Substitutions in a nanobody designed against ribosomal silencing factor RsfS

The target was ribosomal silencing factor RsfS from a Gammaproteobacteria bacterium.

Target sequence: MSNVDINDVKNIVLESLDNLKTQNIVMIDVSKKSNFTDCLLIGTGTSSTHIKSISNEITENLKKNGYGKLIRGVELDSEWVLIDLFDIVINLMLDDTREFYSLEKLWSAEGSYDSKVTSV

Starting nanobody, numbered sequentially along the chain: QVQLVESGGGSVQAGGSLRLSCAASGQTDHIFVLGWFRQAPGKEREGVAALFTLGGDTYYADSVKGRFTVSLDNAKNTVYLQMNSLKPEDTALYYCAATRIVGLNALDPKPYKYWGQGTQVTVSA

Computed backbone of the complex, before any changes:
Amino acid sequence: MSNVDINDVKNIVLESLDNLKTQNIVMIDVSKKSNFTDCLLIGTGTSSTHIKSISNEITENLKKNGYGKLIRGVELDSEWVLIDLFDIVINLMLDDTREFYSLEKLWSAEGSYDSKVTSV
Amino acid sequence: QVQLVESGGGSVQAGGSLRLSCAASGQTDHIFVLGWFRQAPGKEREGVAALFTLGGDTYYADSVKGRFTVSLDNAKNTVYLQMNSLKPEDTALYYCAATRIVGLNALDPKPYKYWGQGTQVTVSA
């Protein structure tokens, strides 16, 4: 049984998001609210091509670093992408379709887990 | 793969109540939003109510606020829609739906990947 360094995985994902200028990055620790997911990571891209490119960057960097078997699934649509890494779920979406309304209550309920990451 | 099965539809007079049920089965991990949608003949499918599984937060269309209540029984993987004070304009085929995408409008059908077969609700004047 091998243990995955979840912090290393998170750092690879965050670096990939930053390298491709992903906007409005939000990382939410949901480990106390979910038996299946530790972290929900949400970001915004400017186009369908952009969010697909971000997805490819994430998956390629994970493979390069020996985490390829963590990629349980990638779901692609013209307006969003979902990347399932078991303990981490990544949602990428177009800016004009994103609504933060649903996420504010998760942040309020967590209180101490306000760990937003904004692209520079 | 997620399967959704609705039940509880039927006919009722205006002012009456119905409770719809939707049992979810299969690969239900990472389902973050459960929604109820409806479609009347000749109209587009519209969102009615939605529930976030991670905290139980709920959202409602303006046309049903105060009359409909969505709830989740985690032990049974079953979402309910309690419909009170029903009106003839509530007549529609009601669908249960599920999505793994958060951060989008919960009453927008586009992000919902999994759909039930629908259950008919008919409200007579």

All structures were modeled, and every effect on binding reported here is a prediction, not a measurement.

The first mutant combined I101F and V102S in CDR3. I101 had rested on target W80 and L82, while V102 contacted target L40 and I42 and made a backbone hydrogen bond to N91. Predicted affinity fell sharply, and no reliable binding mode emerged. A bulky ring or a polar hydroxyl may have fitted this hydrophobic surface poorly. The starting design remained the parent sequence, the best design so far and the basis for the next comparison.

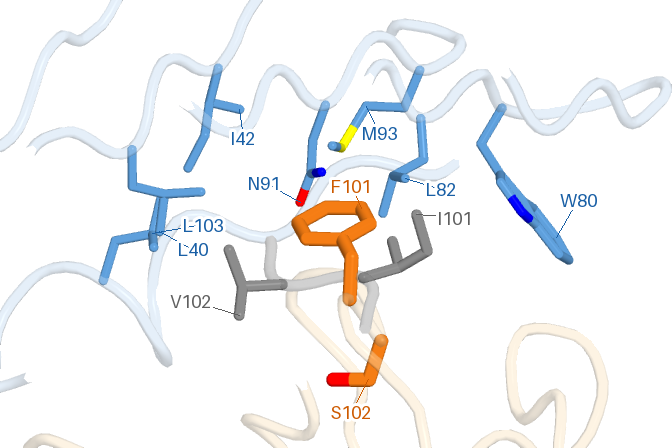
I101F and V102S, overlaid on the parent's pose near target L40, I42, W80 and L82, with old side chains gray, new ones orange and target residues blue. These views use one predicted model apiece and draw its polar contacts as dashes; the text counts only contacts that most of the models share.

A106R replaced a CDR3 alanine that had no stable contact with the target. The substitution was computed to be strongly unfavorable and was dropped. The model could not place the nanobody with confidence, leaving the cause unclear.

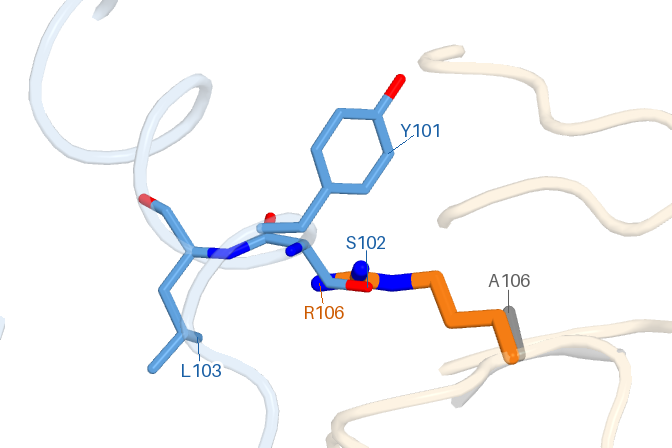
A106R, overlaid on the parent's pose near target Y101, S102 and L103.

D29K and H30W were introduced together in CDR1. D29 had touched target F36 and formed a salt bridge with R72. H30 lay against target F36, F86 and V89, hydrogen bonding to T37, R72 and the F86 backbone. Predicted affinity increased, and this mutant became the parent sequence. K29 now paired with target D38, W30 covered target V30, D38, C39, D87, I88 and V89, and nanobody F32 moved from target V89 to V30. The loop seemed to have found a patch suited to a positive charge and a broad ring, although the two contributions could not be separated.

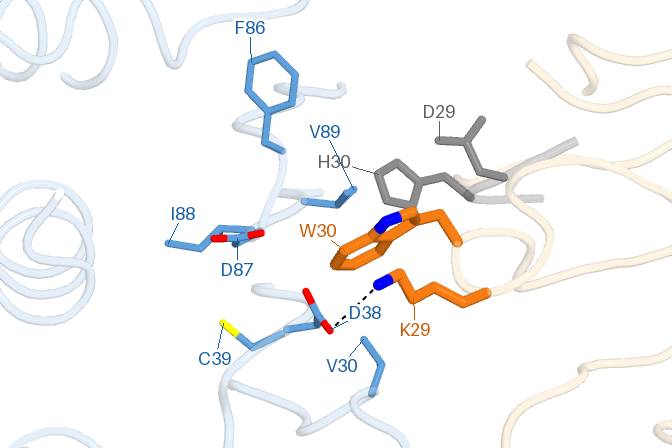
D29K and H30W beside target V30, D38, D87 and V89.

The next mutant carried D57Y in CDR2 and G103L in CDR3. D57 had only grazed target S102 and K105, and G103 shared a backbone hydrogen bond with target E99. Predicted affinity decreased, so neither was kept. Y57 hydrogen bonded to target K105 and the leucine reached target Y101, but the pose shifted, separating nanobody F32 from target V30 and nanobody L104 from target W80. The added bulk may have displaced more than it contributed.

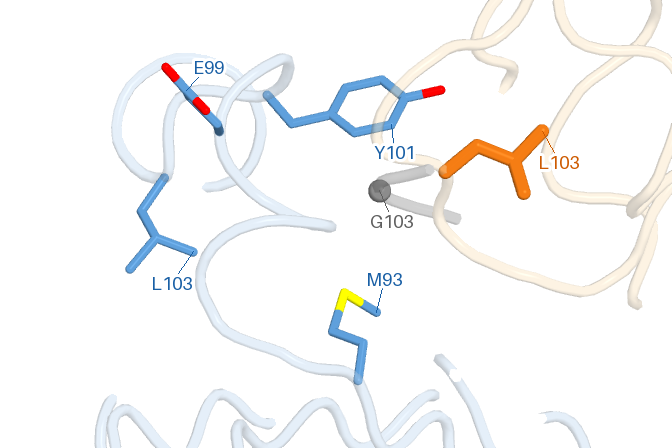
G103L among target M93, E99, Y101 and L103.

W30Y altered the CDR1 tryptophan that spanned target V30, D38, C39 and D87 to V89. Predicted affinity fell, and tryptophan was retained. The tyrosine sat against target F36, D84 and V89, hydrogen bonding to D84, while the K29 salt bridge and the F32 contact with target V30 disappeared. The larger indole probably held CDR1 where its neighbors could also engage.

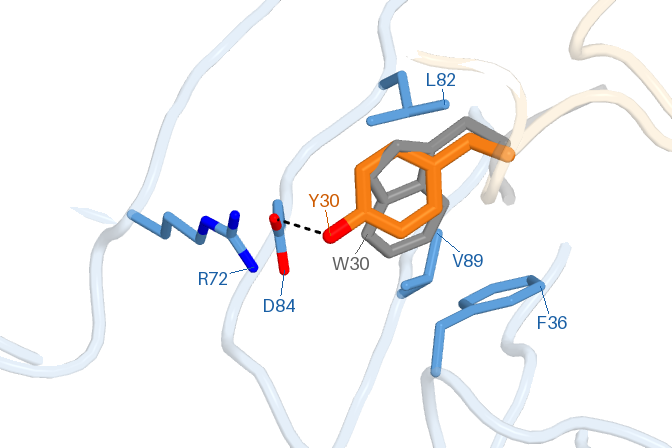
W30Y near target F36, D84 and V89, with the old nanobody overlaid on the new pose.

V102M and A106F were then paired in CDR3, where V102 touched target L40, I42 and L103 and A106 had no steady partner. The pair was computed to be unfavorable and was discarded. M102 kept the backbone bond to target N91 and contacted L40 and L106, but left I42 and L103. F106 found no lasting partner, and nanobody F32 and Y59 lost target contacts. Either larger side chain could have unsettled the fit.

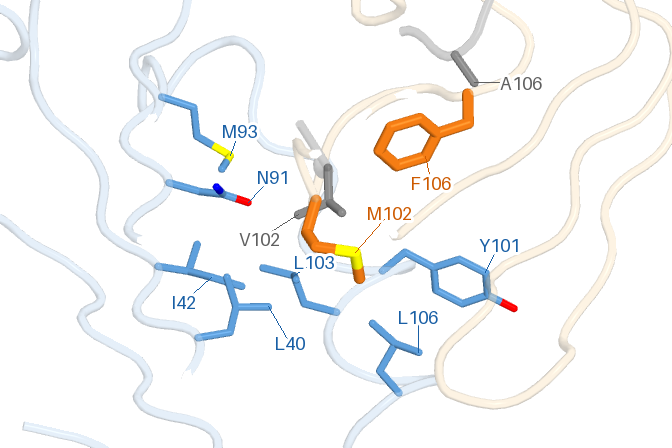
V102M and A106F near target L40, I42, Y101 and L106.

V102I added one carbon to the same valine, against target L40, I42 and L103. Predicted affinity was essentially unchanged, and the parent sequence stood. Isoleucine kept only target I42 and the backbone bond to N91, while nanobody L54 gained target Y113, perhaps offsetting the losses.

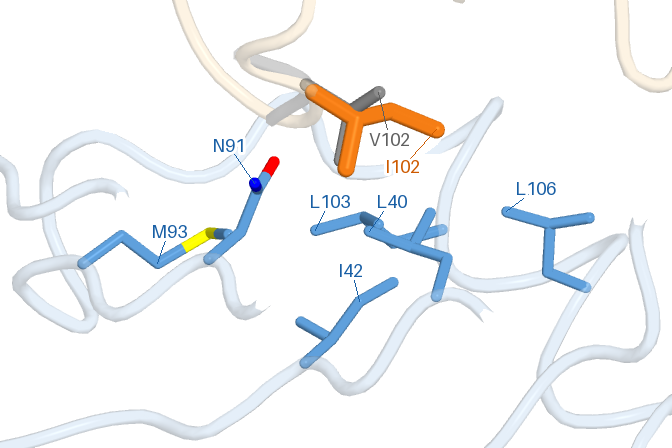
V102I beside target L40, I42, N91 and L103.

I101V shortened the CDR3 residue lying on target W80 and L82. The substitution was computed to be about neutral and was not adopted. Valine retained W80 but lost L82, suggesting that a smaller branched side chain could do much the same job.

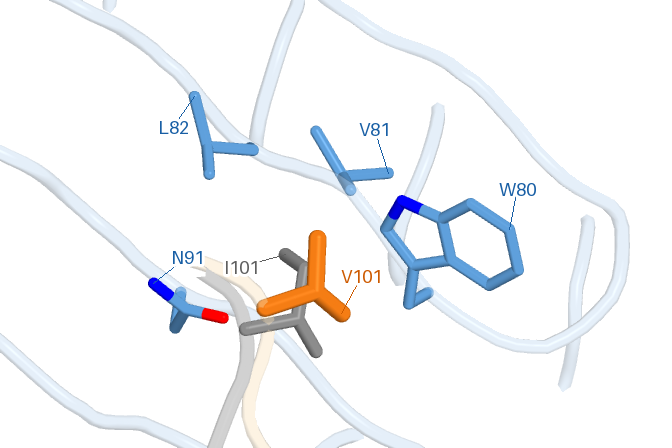
I101V beside target W80 and L82.

A106R was tried again, now alongside K29 and W30, with the alanine still lacking a stable target contact. This time predicted affinity rose, and the mutant became the parent sequence. The arginine merely brushed target Y101, which nanobody Y59 ceased to contact, so the contacts did not explain the gain. The contrast with the earlier attempt implied a dependence on the altered CDR1.

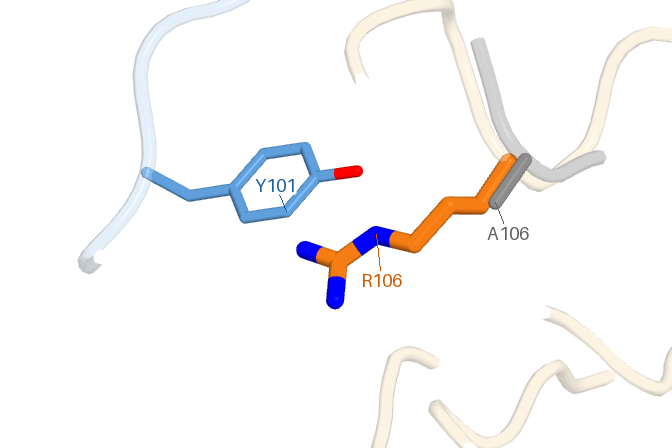
A106R beside target Y101.

T53Y in CDR2 was combined with N105K in CDR3. T53 had no steady target contact, and N105 only skimmed target E99. Predicted affinity decreased, and both were dropped. The tyrosine remained unengaged, and the lysine approached target T97 and E99 without forming a salt bridge. Nanobody D57 lost its salt bridge to target K105 and F32 again left target V30, losses that new contacts elsewhere apparently did not repay.

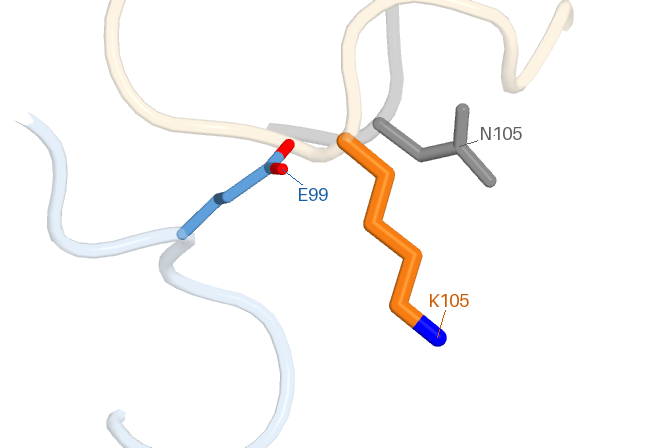
N105K beside target E99.

Another mutant joined V102I to N105S. V102 lay on target L40 and I42, and N105 was in slight contact with target E99. The combination was computed to be unfavorable and was not carried forward. Isoleucine lost target L40, serine made only glancing contacts, and nanobody F32 and F52 parted from target V30 and L106, respectively. Weaker hydrophobic packing was a plausible cause.

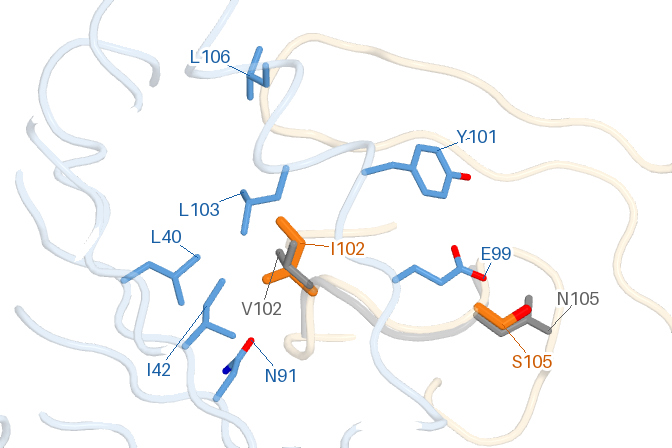
V102I and N105S near target L40, I42 and E99.

V33I changed a CDR1 residue with no persistent target contact. Predicted affinity held steady, and the parent sequence was kept. Isoleucine scarcely reached target Y101, probably too little to matter.

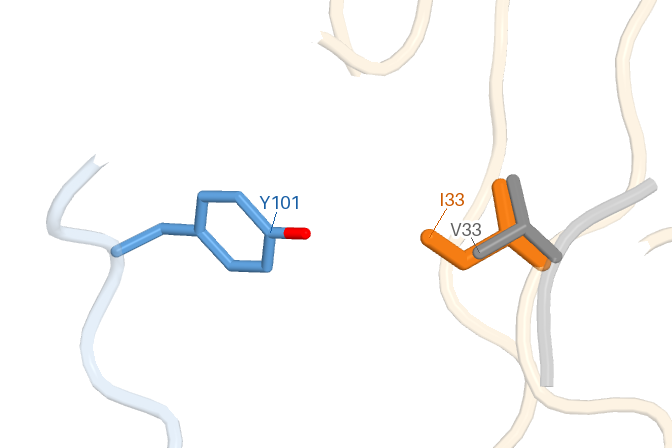
V33I beside target Y101.

L104G removed a CDR3 side chain that nestled against target W80, M93 and T97. Predicted affinity fell steeply, so leucine stayed. The glycine made a backbone hydrogen bond to target T97, but nanobody G103 lost its bond to target E99, and F32 left target V30. In this parent sequence, the leucine probably both covered hydrophobic surface and steadied the loop.

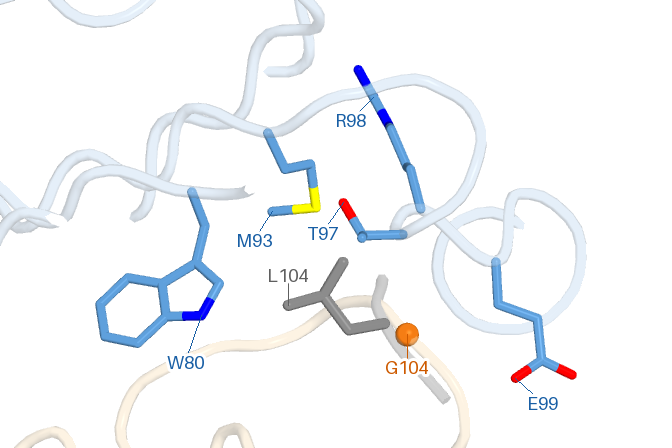
L104G near target W80, M93, T97 and E99.

V102I was next made alone in the R106 parent sequence, where the valine contacted target L40 and I42. Predicted affinity decreased, and valine was retained. Isoleucine kept both contacts and added target Y101, yet nanobody F32 lost target V30. The local contacts offered no clear explanation, but the result suggested that V102I could account for the decline seen when it was paired with N105S.

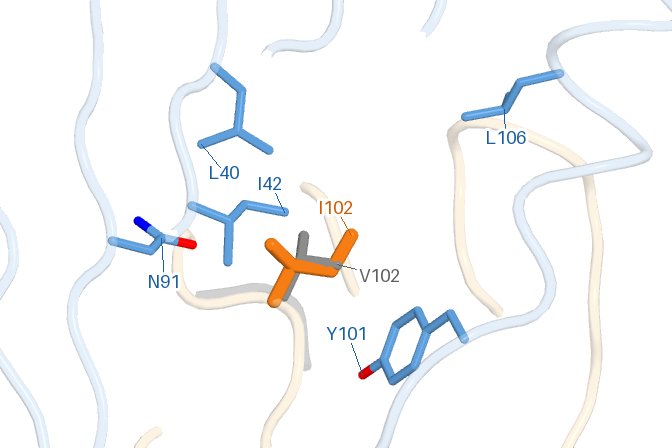
V102I beside target L40, I42 and Y101.

R100Q and L104G were then combined in CDR3. R100 had formed salt bridges with target E75 and D84, touched L82 and hydrogen bonded to N91 through the backbone, but it also lay near the like charge of target R72. L104 still rested on target W80, M93 and T97. Predicted affinity increased, and the mutant became the parent sequence. Q100 kept the L82 and N91 interactions, G104 made little contact, and nanobody V102 moved from target L40 and I42 to N91 and M93. Because L104G alone had been strongly unfavorable in the predictions, R100Q made the difference in the presence of glycine. Glutamine may have relieved repulsion from R72 and let the loop resettle, with V102 taking over part of the leucine's surface.

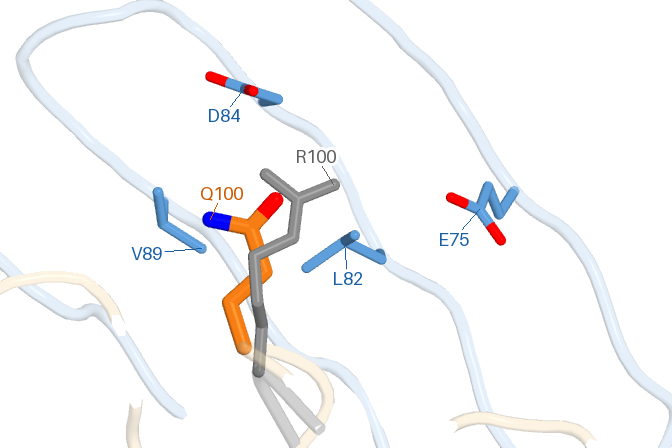
R100Q among target E75, L82, D84 and V89.

G103W and K110T changed a CDR3 glycine lightly touching target W80, N91 and M93, and a lysine paired with target D77. Predicted affinity dropped greatly, and both were rejected. No dependable pose was obtained, so crowding by tryptophan and loss of the salt bridge both remained possible causes.

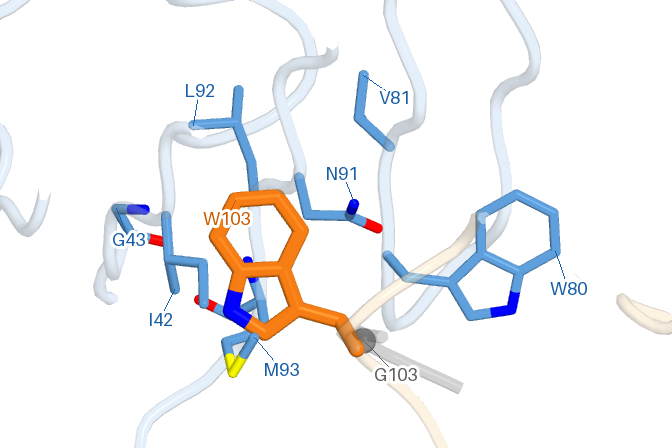
G103W, overlaid on the parent's pose near target W80, N91 and M93.

In CDR2, F52I was made with G55V. F52 had lain against target Y101, L103 and L106, and G55 just reached target K105. The mutant was computed to be highly unfavorable and was set aside. Its placement was uncertain, but isoleucine may have covered the hydrophobic patch poorly, or valine may have strained a turn that needed glycine.

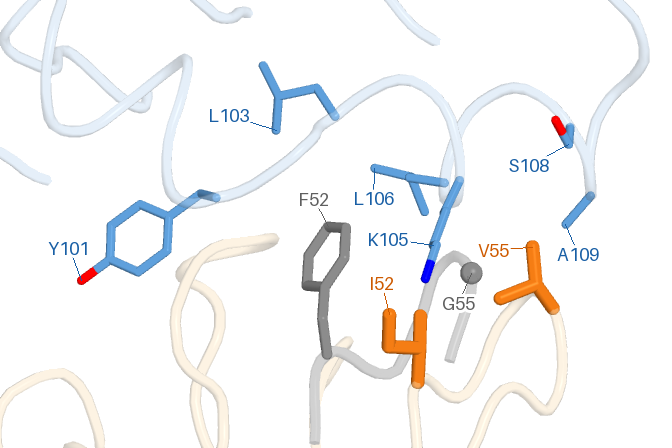
F52I and G55V near target Y101, L103, K105 and L106.

Q100R restored the CDR3 arginine alongside I101L. Q100 had touched target L82 and bonded to N91, and I101 rested on target W80 and L82. Predicted affinity fell markedly, and the parent sequence was kept. The model found no convincing arrangement. The result echoed the earlier pairing of R100 with G104, although the differently branched leucine might also have contributed.

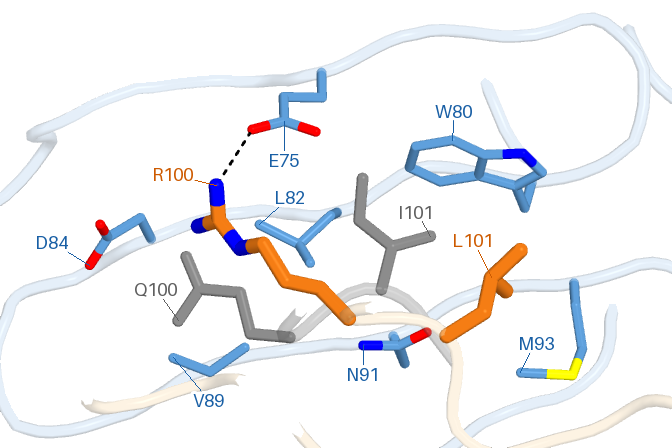
Q100R and I101L, overlaid on the parent's pose near target E75, W80, L82 and D84.

The best design overall carried D29K, H30W, R100Q, L104G and A106R. Its predicted affinity was far higher than that of the starting nanobody, and its interface was modeled with moderate confidence.

Final sequence: QVQLVESGGGSVQAGGSLRLSCAASGQTKWIFVLGWFRQAPGKEREGVAALFTLGGDTYYADSVKGRFTVSLDNAKNTVYLQMNSLKPEDTALYYCAATQIVGGNRLDPKPYKYWGQGTQVTVSA

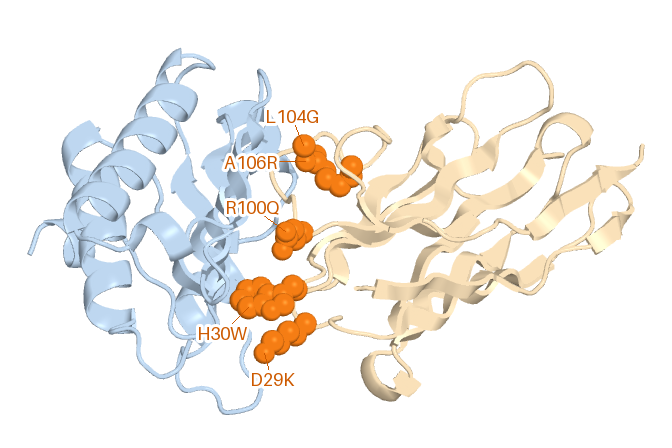
The final complex, with the target pale blue, the nanobody pale orange and side chains that differ from the start as orange spheres.

The predictions favored a nanobody that covered the target's hydrophobic patches and met its acidic residues with lysines. In CDR1, this meant K29 opposite target D38, tryptophan rather than tyrosine at position 30, and F32 against target V30, a contact lost in many unfavorable mutants. In CDR2, aromatic F52 covered target Y101, L103 and L106. CDR3 was best served by neutral Q100 paired with G104, isoleucine or valine at 101 on target W80, and valine at 102 with its backbone bonded to target N91. Nanobody R106 lay against target Y101, while K110 and K113 paired with target D77 and E75.

The predictions argued against enlarging nanobody V102, against G104 while R100 remained, and against R106 with the original CDR1. Bulk at position 103 and replacement of F52 also appeared risky, although each was tested only alongside another substitution.